The target was a cytoplasmic protein from Photorhabdus, or possibly one domain of it. Its site comprised the edge of a β-sheet, the surfaces on either side, and a neighbouring helix and loops.

Target sequence: MKNGLRDWQLLEEQPATLGDNLLQGTALLSRYRPKKGQQVYQYQAVFLLDEKKTLIFTLSSQQAFTDAQRQWLDDCLKSFHF

Starting minibinder, 67 residues: SDFEEIVRYLERRGRGRYPVYILFPDGTILSIYMVLEDVSPEELEEILREQPEEAARLFEEFPEFFQ

Folding the sequences together gives this model.
Amino acid sequence: MKNGLRDWQLLEEQPATLGDNLLQGTALLSRYRPKKGQQVYQYQAVFLLDEKKTLIFTLSSQQAFTDAQRQWLDDCLKSFHF
Amino acid sequence: SDFEEIVRYLERRGRGRYPVYILFPDGTILSIYMVLEDVSPEELEEILREQPEEAARLFEEFPEFFQ
Repeated sequence: MKNGLRDWQLLEEQPATLGDNLLQGTALLSRYRPKKGQQVYQYQAVFLLDEKKTLIFTLSSQQAFTDAQRQWLDDCLKSFHF
Repeated sequence: SDFEEIVRYLERRGRGRYPVYILFPDGTILSIYMVLEDVSPEELEEILREQPEEAARLFEEFPEFFQ
């Protein structure tokens, strides 16, 4: 229990899509502040491929993401195919 | 694409312990990770909360890369 609730904050939760087969998952936008003056933003897309396979894509930045950066990952995931 | 090949690598590697990390000149890091076991929602939350700590370490360890 190193991180208190204030160290990590969920900012957004929305659906995500993997591949042209439209596998549905979840995208999370979060901010983590490990110490004063430092922050990490993350945009994480999580997909349950089956009971024993979970695929996680995480984009991390020291600054808030631009819309273009988030859209880039979303587009990459939508074009994915197995 | 490169991401599809990375995912296939992660599946063939089996129980990998580390993500594949890609560092970009715009100061972002992409990690791709596959968990090859059954996970509870609580375990998934723990995995997701560990990712920002790892990113913070990478940003500190390679500051010239992200300037």

The binder's second strand paired with the target backbone from K52 to S60. Its first helix lay against target W72, C76 and F80, while its second helix covered the sheet around target Q42, Q44 and V46. All structures and outcomes here were predictions from a structural model, plausible but unverified by experiment.

The first candidate carried V35I in the second strand, where valine made a backbone hydrogen bond with target T54. The variant was predicted to be as good a binder as the running best, the starting design. Isoleucine kept the bond and added packing against T54, apparently too little to matter, and was not retained.

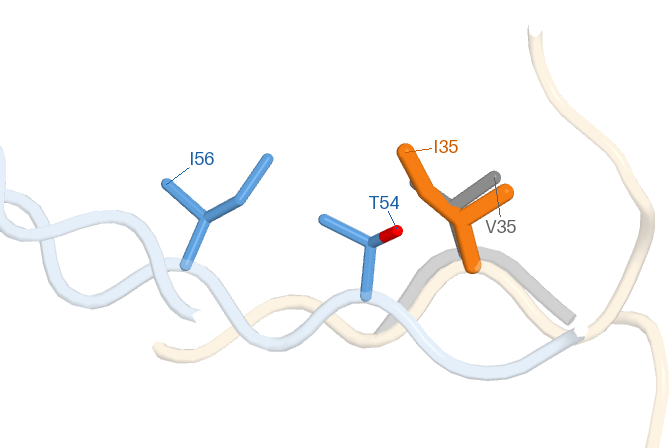
V35I beside target T54 and I56, with the old side chain in gray, the new one in orange and target residues in blue. Throughout, dashed lines are the polar contacts of just the one model drawn; the discussion ignores those that don't recur across predictions.

V35T+R49F changed the same valine along with R49, which rested against target W8 from the second helix. With both in place, predicted binding fell. T35 added a hydrogen bond to the target T54 backbone, F49 left W8 for target M1 and K2, and neighbouring helix contacts rearranged. Either the more polar strand residue or the altered helix packing could have been responsible.

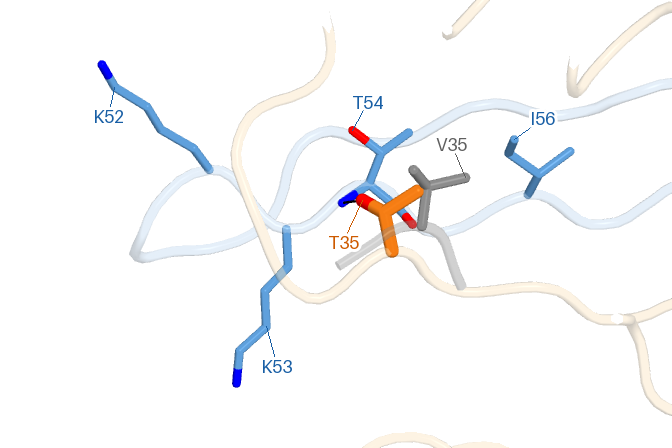
V35T with target K52, K53, T54 and I56.

L30Y replaced a second-strand leucine that lay against target L59. The variant's modelled engagement with the target faded sharply, and no reliable bound arrangement emerged. With no contacts to inspect, the reason remained a guess: tyrosine may have been too bulky or polar for this position.

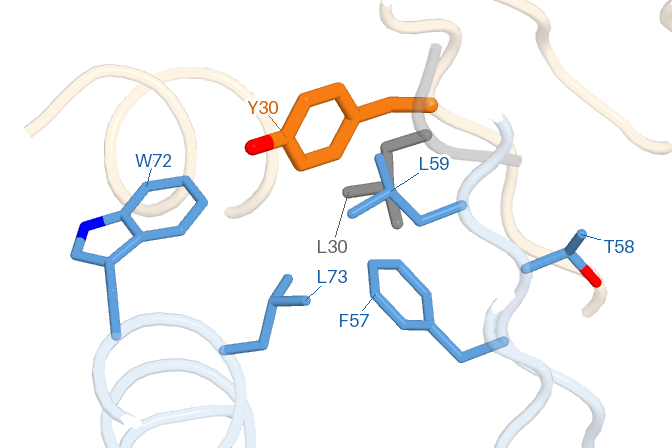
L30Y among target F57, L59, W72 and L73.

Evaluated R49Y+F59N in the second helix, where R49 touched target W8 and F59 covered target V40, S60, S61 and Q62. This candidate was predicted to bind about as strongly as the running best, which stayed unchanged. Y49 reached target K2, L5 and W8, whereas N59 only grazed Q62. Elsewhere, the binder gained contact with target F82 but lost F24's packing on target W72 and D26's bond to target Q69. Gains and losses may have cancelled.

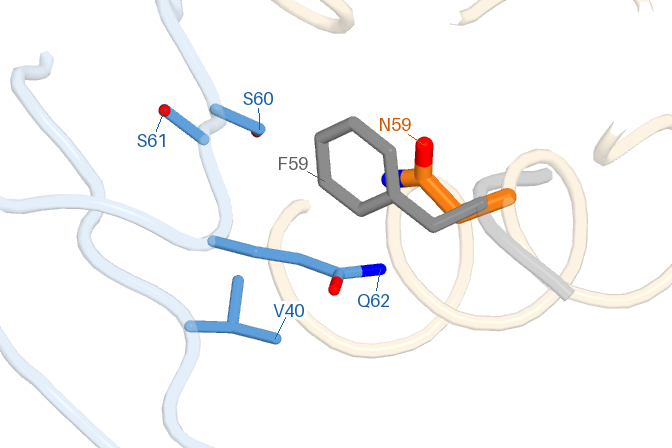
F59N with target V40, S60, S61 and Q62.

E11D+I29Q altered a first-helix glutamate salt-bridged to target K53 and a strand isoleucine whose backbone paired with target S60. The variant was computed to be a far worse binder than the running best. Both interactions survived, and Q29 even added packing on S60, so the contacts did not explain the drop. Aspartate's poorer fit to helices, or the loss of a strand-favoring isoleucine, might have unsettled the fold.

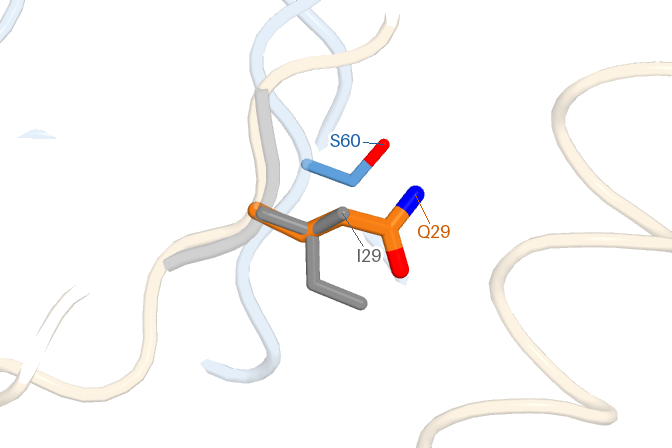
I29Q beside target S60.

S31P+P52R replaced a strand serine, backbone-bonded to target T58, and a second-helix proline seated against target Y32 and Q42. With this pair in place, predicted binding fell steeply, and the binder could not be placed with confidence. Proline lacks the backbone NH used in strand pairing, and arginine may have crowded the helix contact, but neither substitution was tested alone.

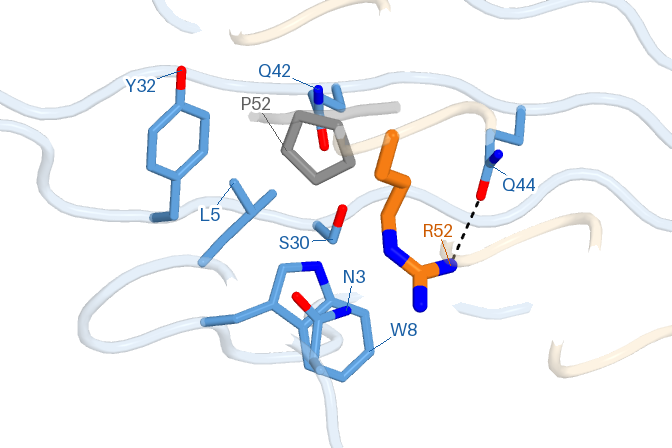
P52R with target residues including L5, W8, Y32 and Q42.

I32M+L48Q involved strand residue I32, which touched target F57, and second-helix residue L48, which packed against target Q44, V46 and I56 and hydrogen-bonded to Q44 through its backbone. The variant's engagement was predicted to fade. M32 still met F57, but Q48 only brushed Q44 and V46. The loss of leucine's hydrophobic packing was a plausible cause, although methionine could have contributed.

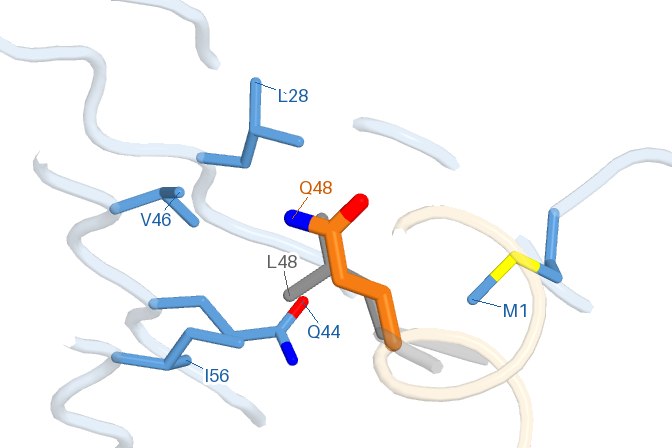
L48Q with target Q44, V46 and I56.

Evaluated F3I in the first helix, where phenylalanine lay on target W72, C76 and F80. This candidate was predicted to bind more strongly and became the running best. I3 kept the same partners, while binder V7 gained target F57 and binder L30 gained target W72. The smaller hydrophobic side chain probably let its neighbours settle closer.

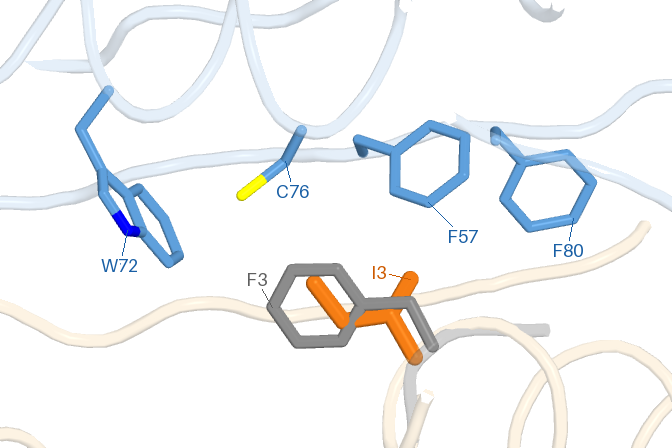
F3I among target F57, W72, C76 and F80.

V35I was tried again, now alongside I3, at the valine backbone-paired with target T54. The variant was modelled as about equal to the running best and was not kept. Isoleucine again added packing on T54, suggesting that either branched hydrophobic residue served this strand position.

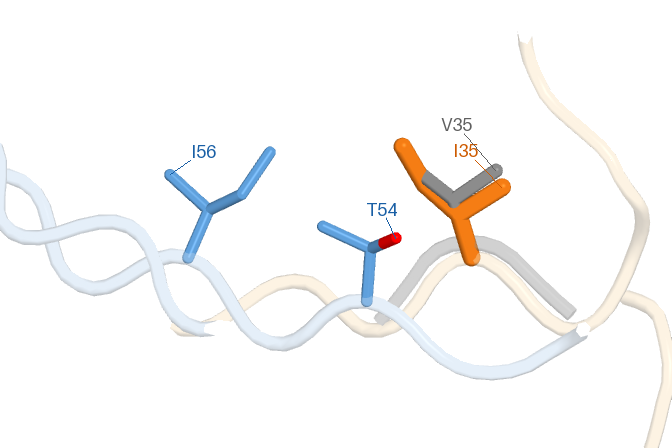
V35I next to target T54 and I56.

P52A replaced the second-helix proline that contacted target Y32 and Q42. With P52A in place, predicted binding rose, and it joined F3I in the running best. A52 stayed against Y32 and formed a hydrogen bond from its backbone to Q42. Removing the proline ring likely freed the backbone for this bond without adding bulk.

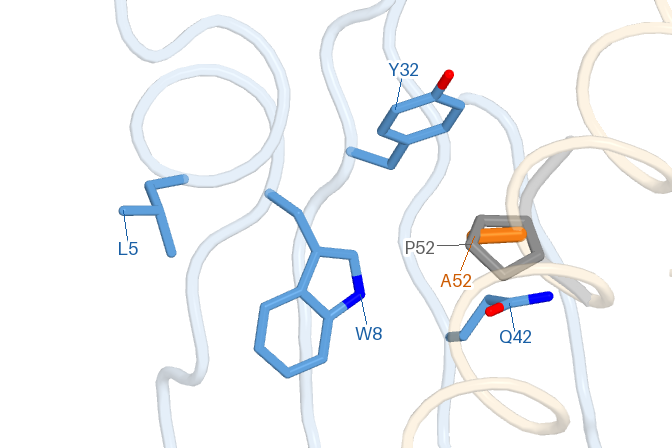
P52A with target L5, W8, Y32 and Q42.

F66Q changed a loop residue near the binder's C-terminus that only skimmed target Q62. The variant's computed engagement remained steady, and the running best stood. Q66 had no persistent target contact, consistent with a peripheral side chain that contributed little.

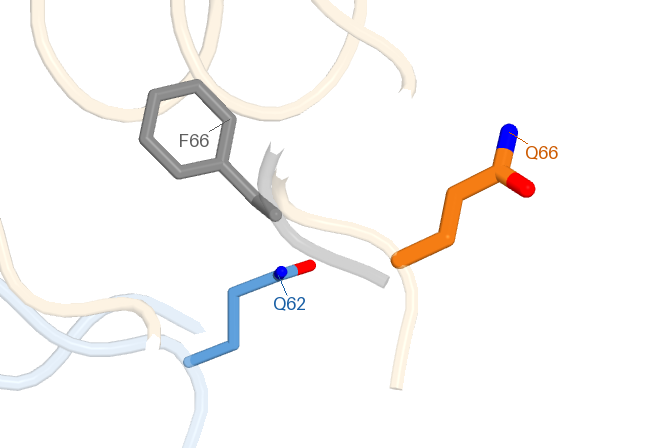
F66Q near target Q62.

Evaluated V7N+R8K in the first helix, where V7 nestled against target L55, F57 and F80, and R8 lightly touched target H81 and F82. This candidate was expected to bind far more weakly than the running best. Neither new residue held a stable contact, and binder E4 lost its grip on target F80 and H81. A polar asparagine facing a hydrophobic patch may have dislodged the helix, though the effect of R8K was not separated.

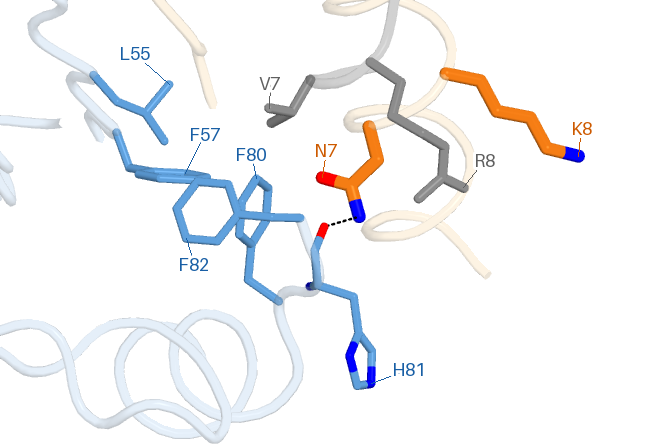
V7N+R8K with target L55, F57, F80, H81 and F82.

E4N+V7T changed that same valine together with E4, which packed on target F80 and H81 and hydrogen-bonded to the H81 backbone. The variant was predicted to be a much worse binder than the running best. Neither N4 nor T7 maintained contact with the target. Asparagine may have been too short, threonine too polar, or both too unfavorable for a helix.

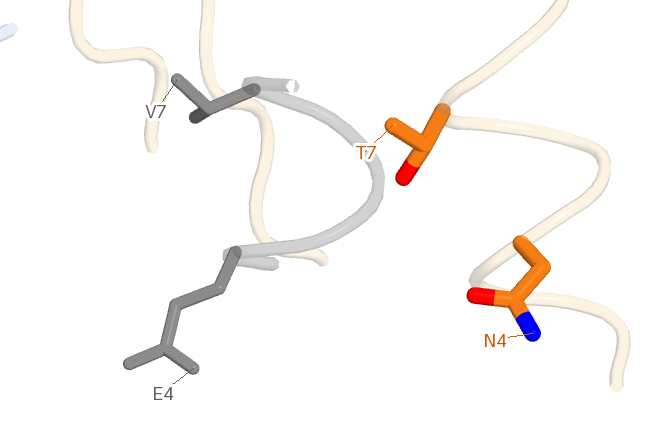
E4N+V7T, with the old binder laid onto the new pose and no target residue close enough to be drawn.

I29T replaced the strand isoleucine paired with target S60. With I29T in place, modelled binding stayed level, and isoleucine was retained. The pairing persisted, and the backbone of binder F66 gained a hydrogen bond to target Q62. Threonine shares isoleucine's β-branching, which probably sufficed at a position that met the target through its backbone.

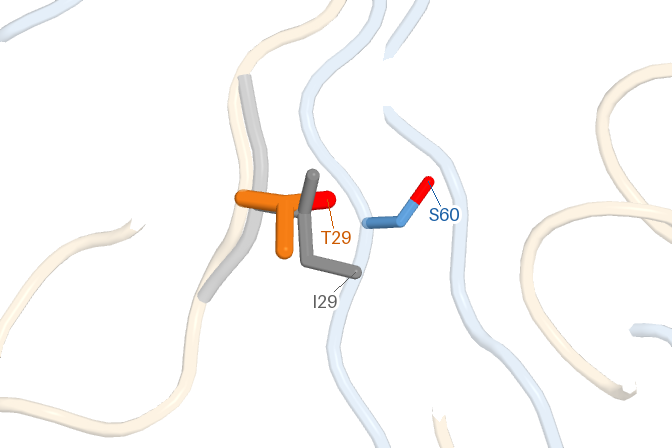
I29T beside target S60.

F24Q+V35I combined a change in the first strand, where F24 touched target W72, with one at the valine paired to target T54. The variant's predicted engagement intensified, and it became the running best. Q24 still met W72, and I35 packed on T54. Binder V7 and E11 gained target F82, while binder L30 lost target L59. V35I had been neutral on earlier backgrounds, which hinted at F24Q or the combination, but F24Q was never tested alone.

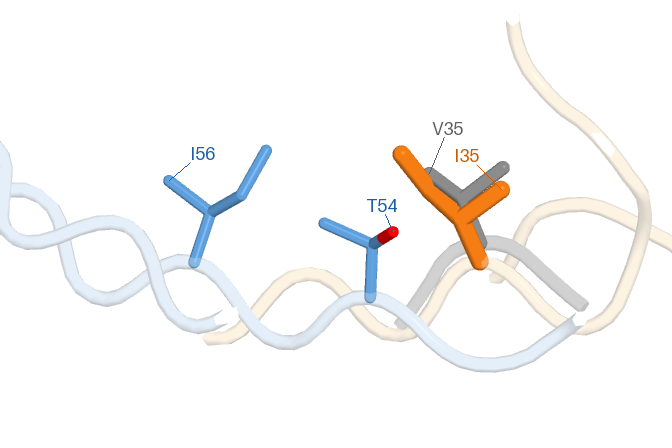
V35I, made together with F24Q, beside target T54 and I56.

Evaluated I35N, at the isoleucine that now both packed on and backbone-bonded to target T54. This candidate was computed to bind more weakly than the running best. N35 kept only the backbone bond, and binder E11, M34 and R49 lost their packing on target F82, K53 and W8, respectively. Asparagine is polar and a poor strand former, so it may have loosened the surrounding interface.

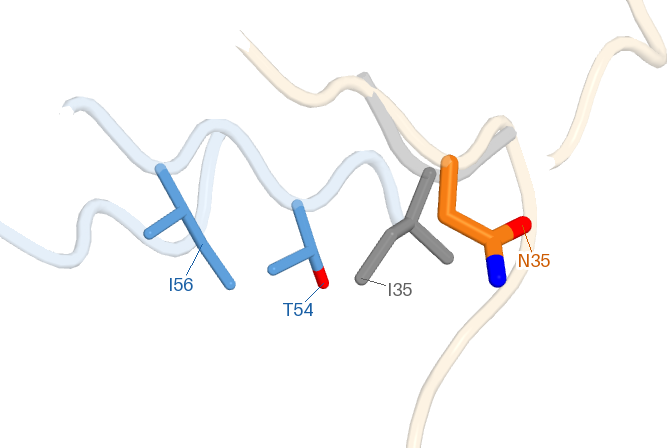
I35N beside target T54 and I56.

V7Y replaced the first-helix valine lying against target L55, F57, F80 and F82. The variant was predicted to be as good a binder as the running best and was not adopted. Y7 kept L55, F80 and F82 but not F57, and binder E11 lost target F82. The patch appeared to accommodate an aromatic ring without benefiting from its size.

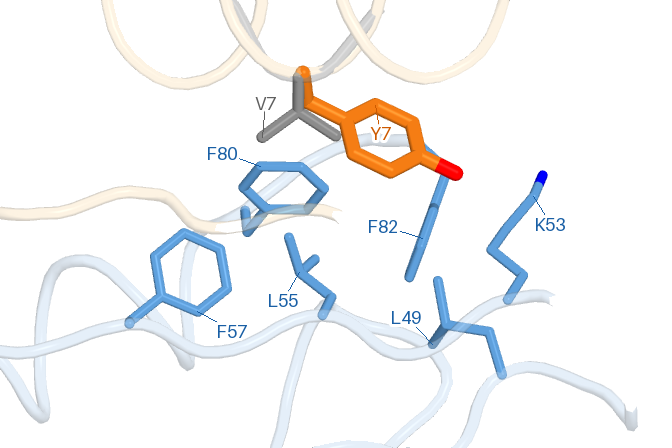
V7Y among target L55, F57, F80 and F82.

The best design overall carried F3I+F24Q+V35I+P52A. It was predicted to bind far better than the starting design, with a confidently modelled interface.

Final sequence: SDIEEIVRYLERRGRGRYPVYILQPDGTILSIYMILEDVSPEELEEILREQAEEAARLFEEFPEFFQ

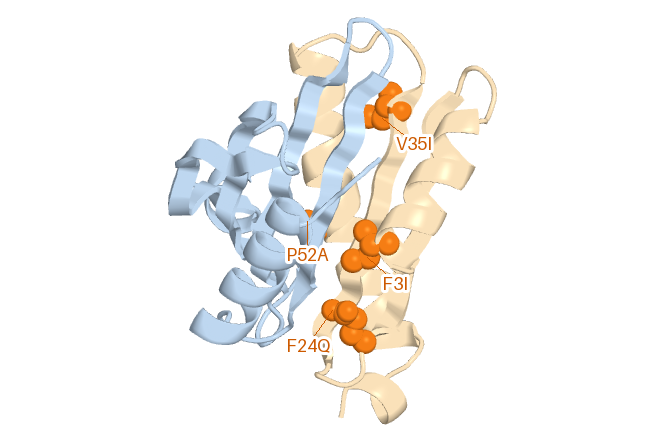
The final complex, with the target in pale blue, the binder in pale orange and side chains that differ from the start as orange spheres.

Taken together, the predictions favored a binder strand whose backbone, at positions 29, 31, 33, 35 and 37, paired with target S60, T58, I56, T54 and K52. β-branched residues suited it: isoleucine or threonine at 29, and valine or isoleucine at 35. On the first-helix side, the favored binder offered isoleucine at 3, valine or tyrosine at 7 and leucine at 30 to the hydrophobic surface around target L55, W72 and F80. Glutamates at binder 4 and 11 reached target H81 and K53, and glutamine at 24 sat against target W72. In the second helix, the predictions favored keeping leucine at 48 against target V46 and I56, and placing a small alanine at 52 beside target Y32 and Q42.

The clearest things to avoid in the binder were tyrosine at 30 and asparagine at 35. Paired substitutions also argued, with less certain attribution, against proline within the pairing strand, small polar residues at 7, shortened side chains at 4 and 11, glutamine at 29 or 48, and arginine at 52.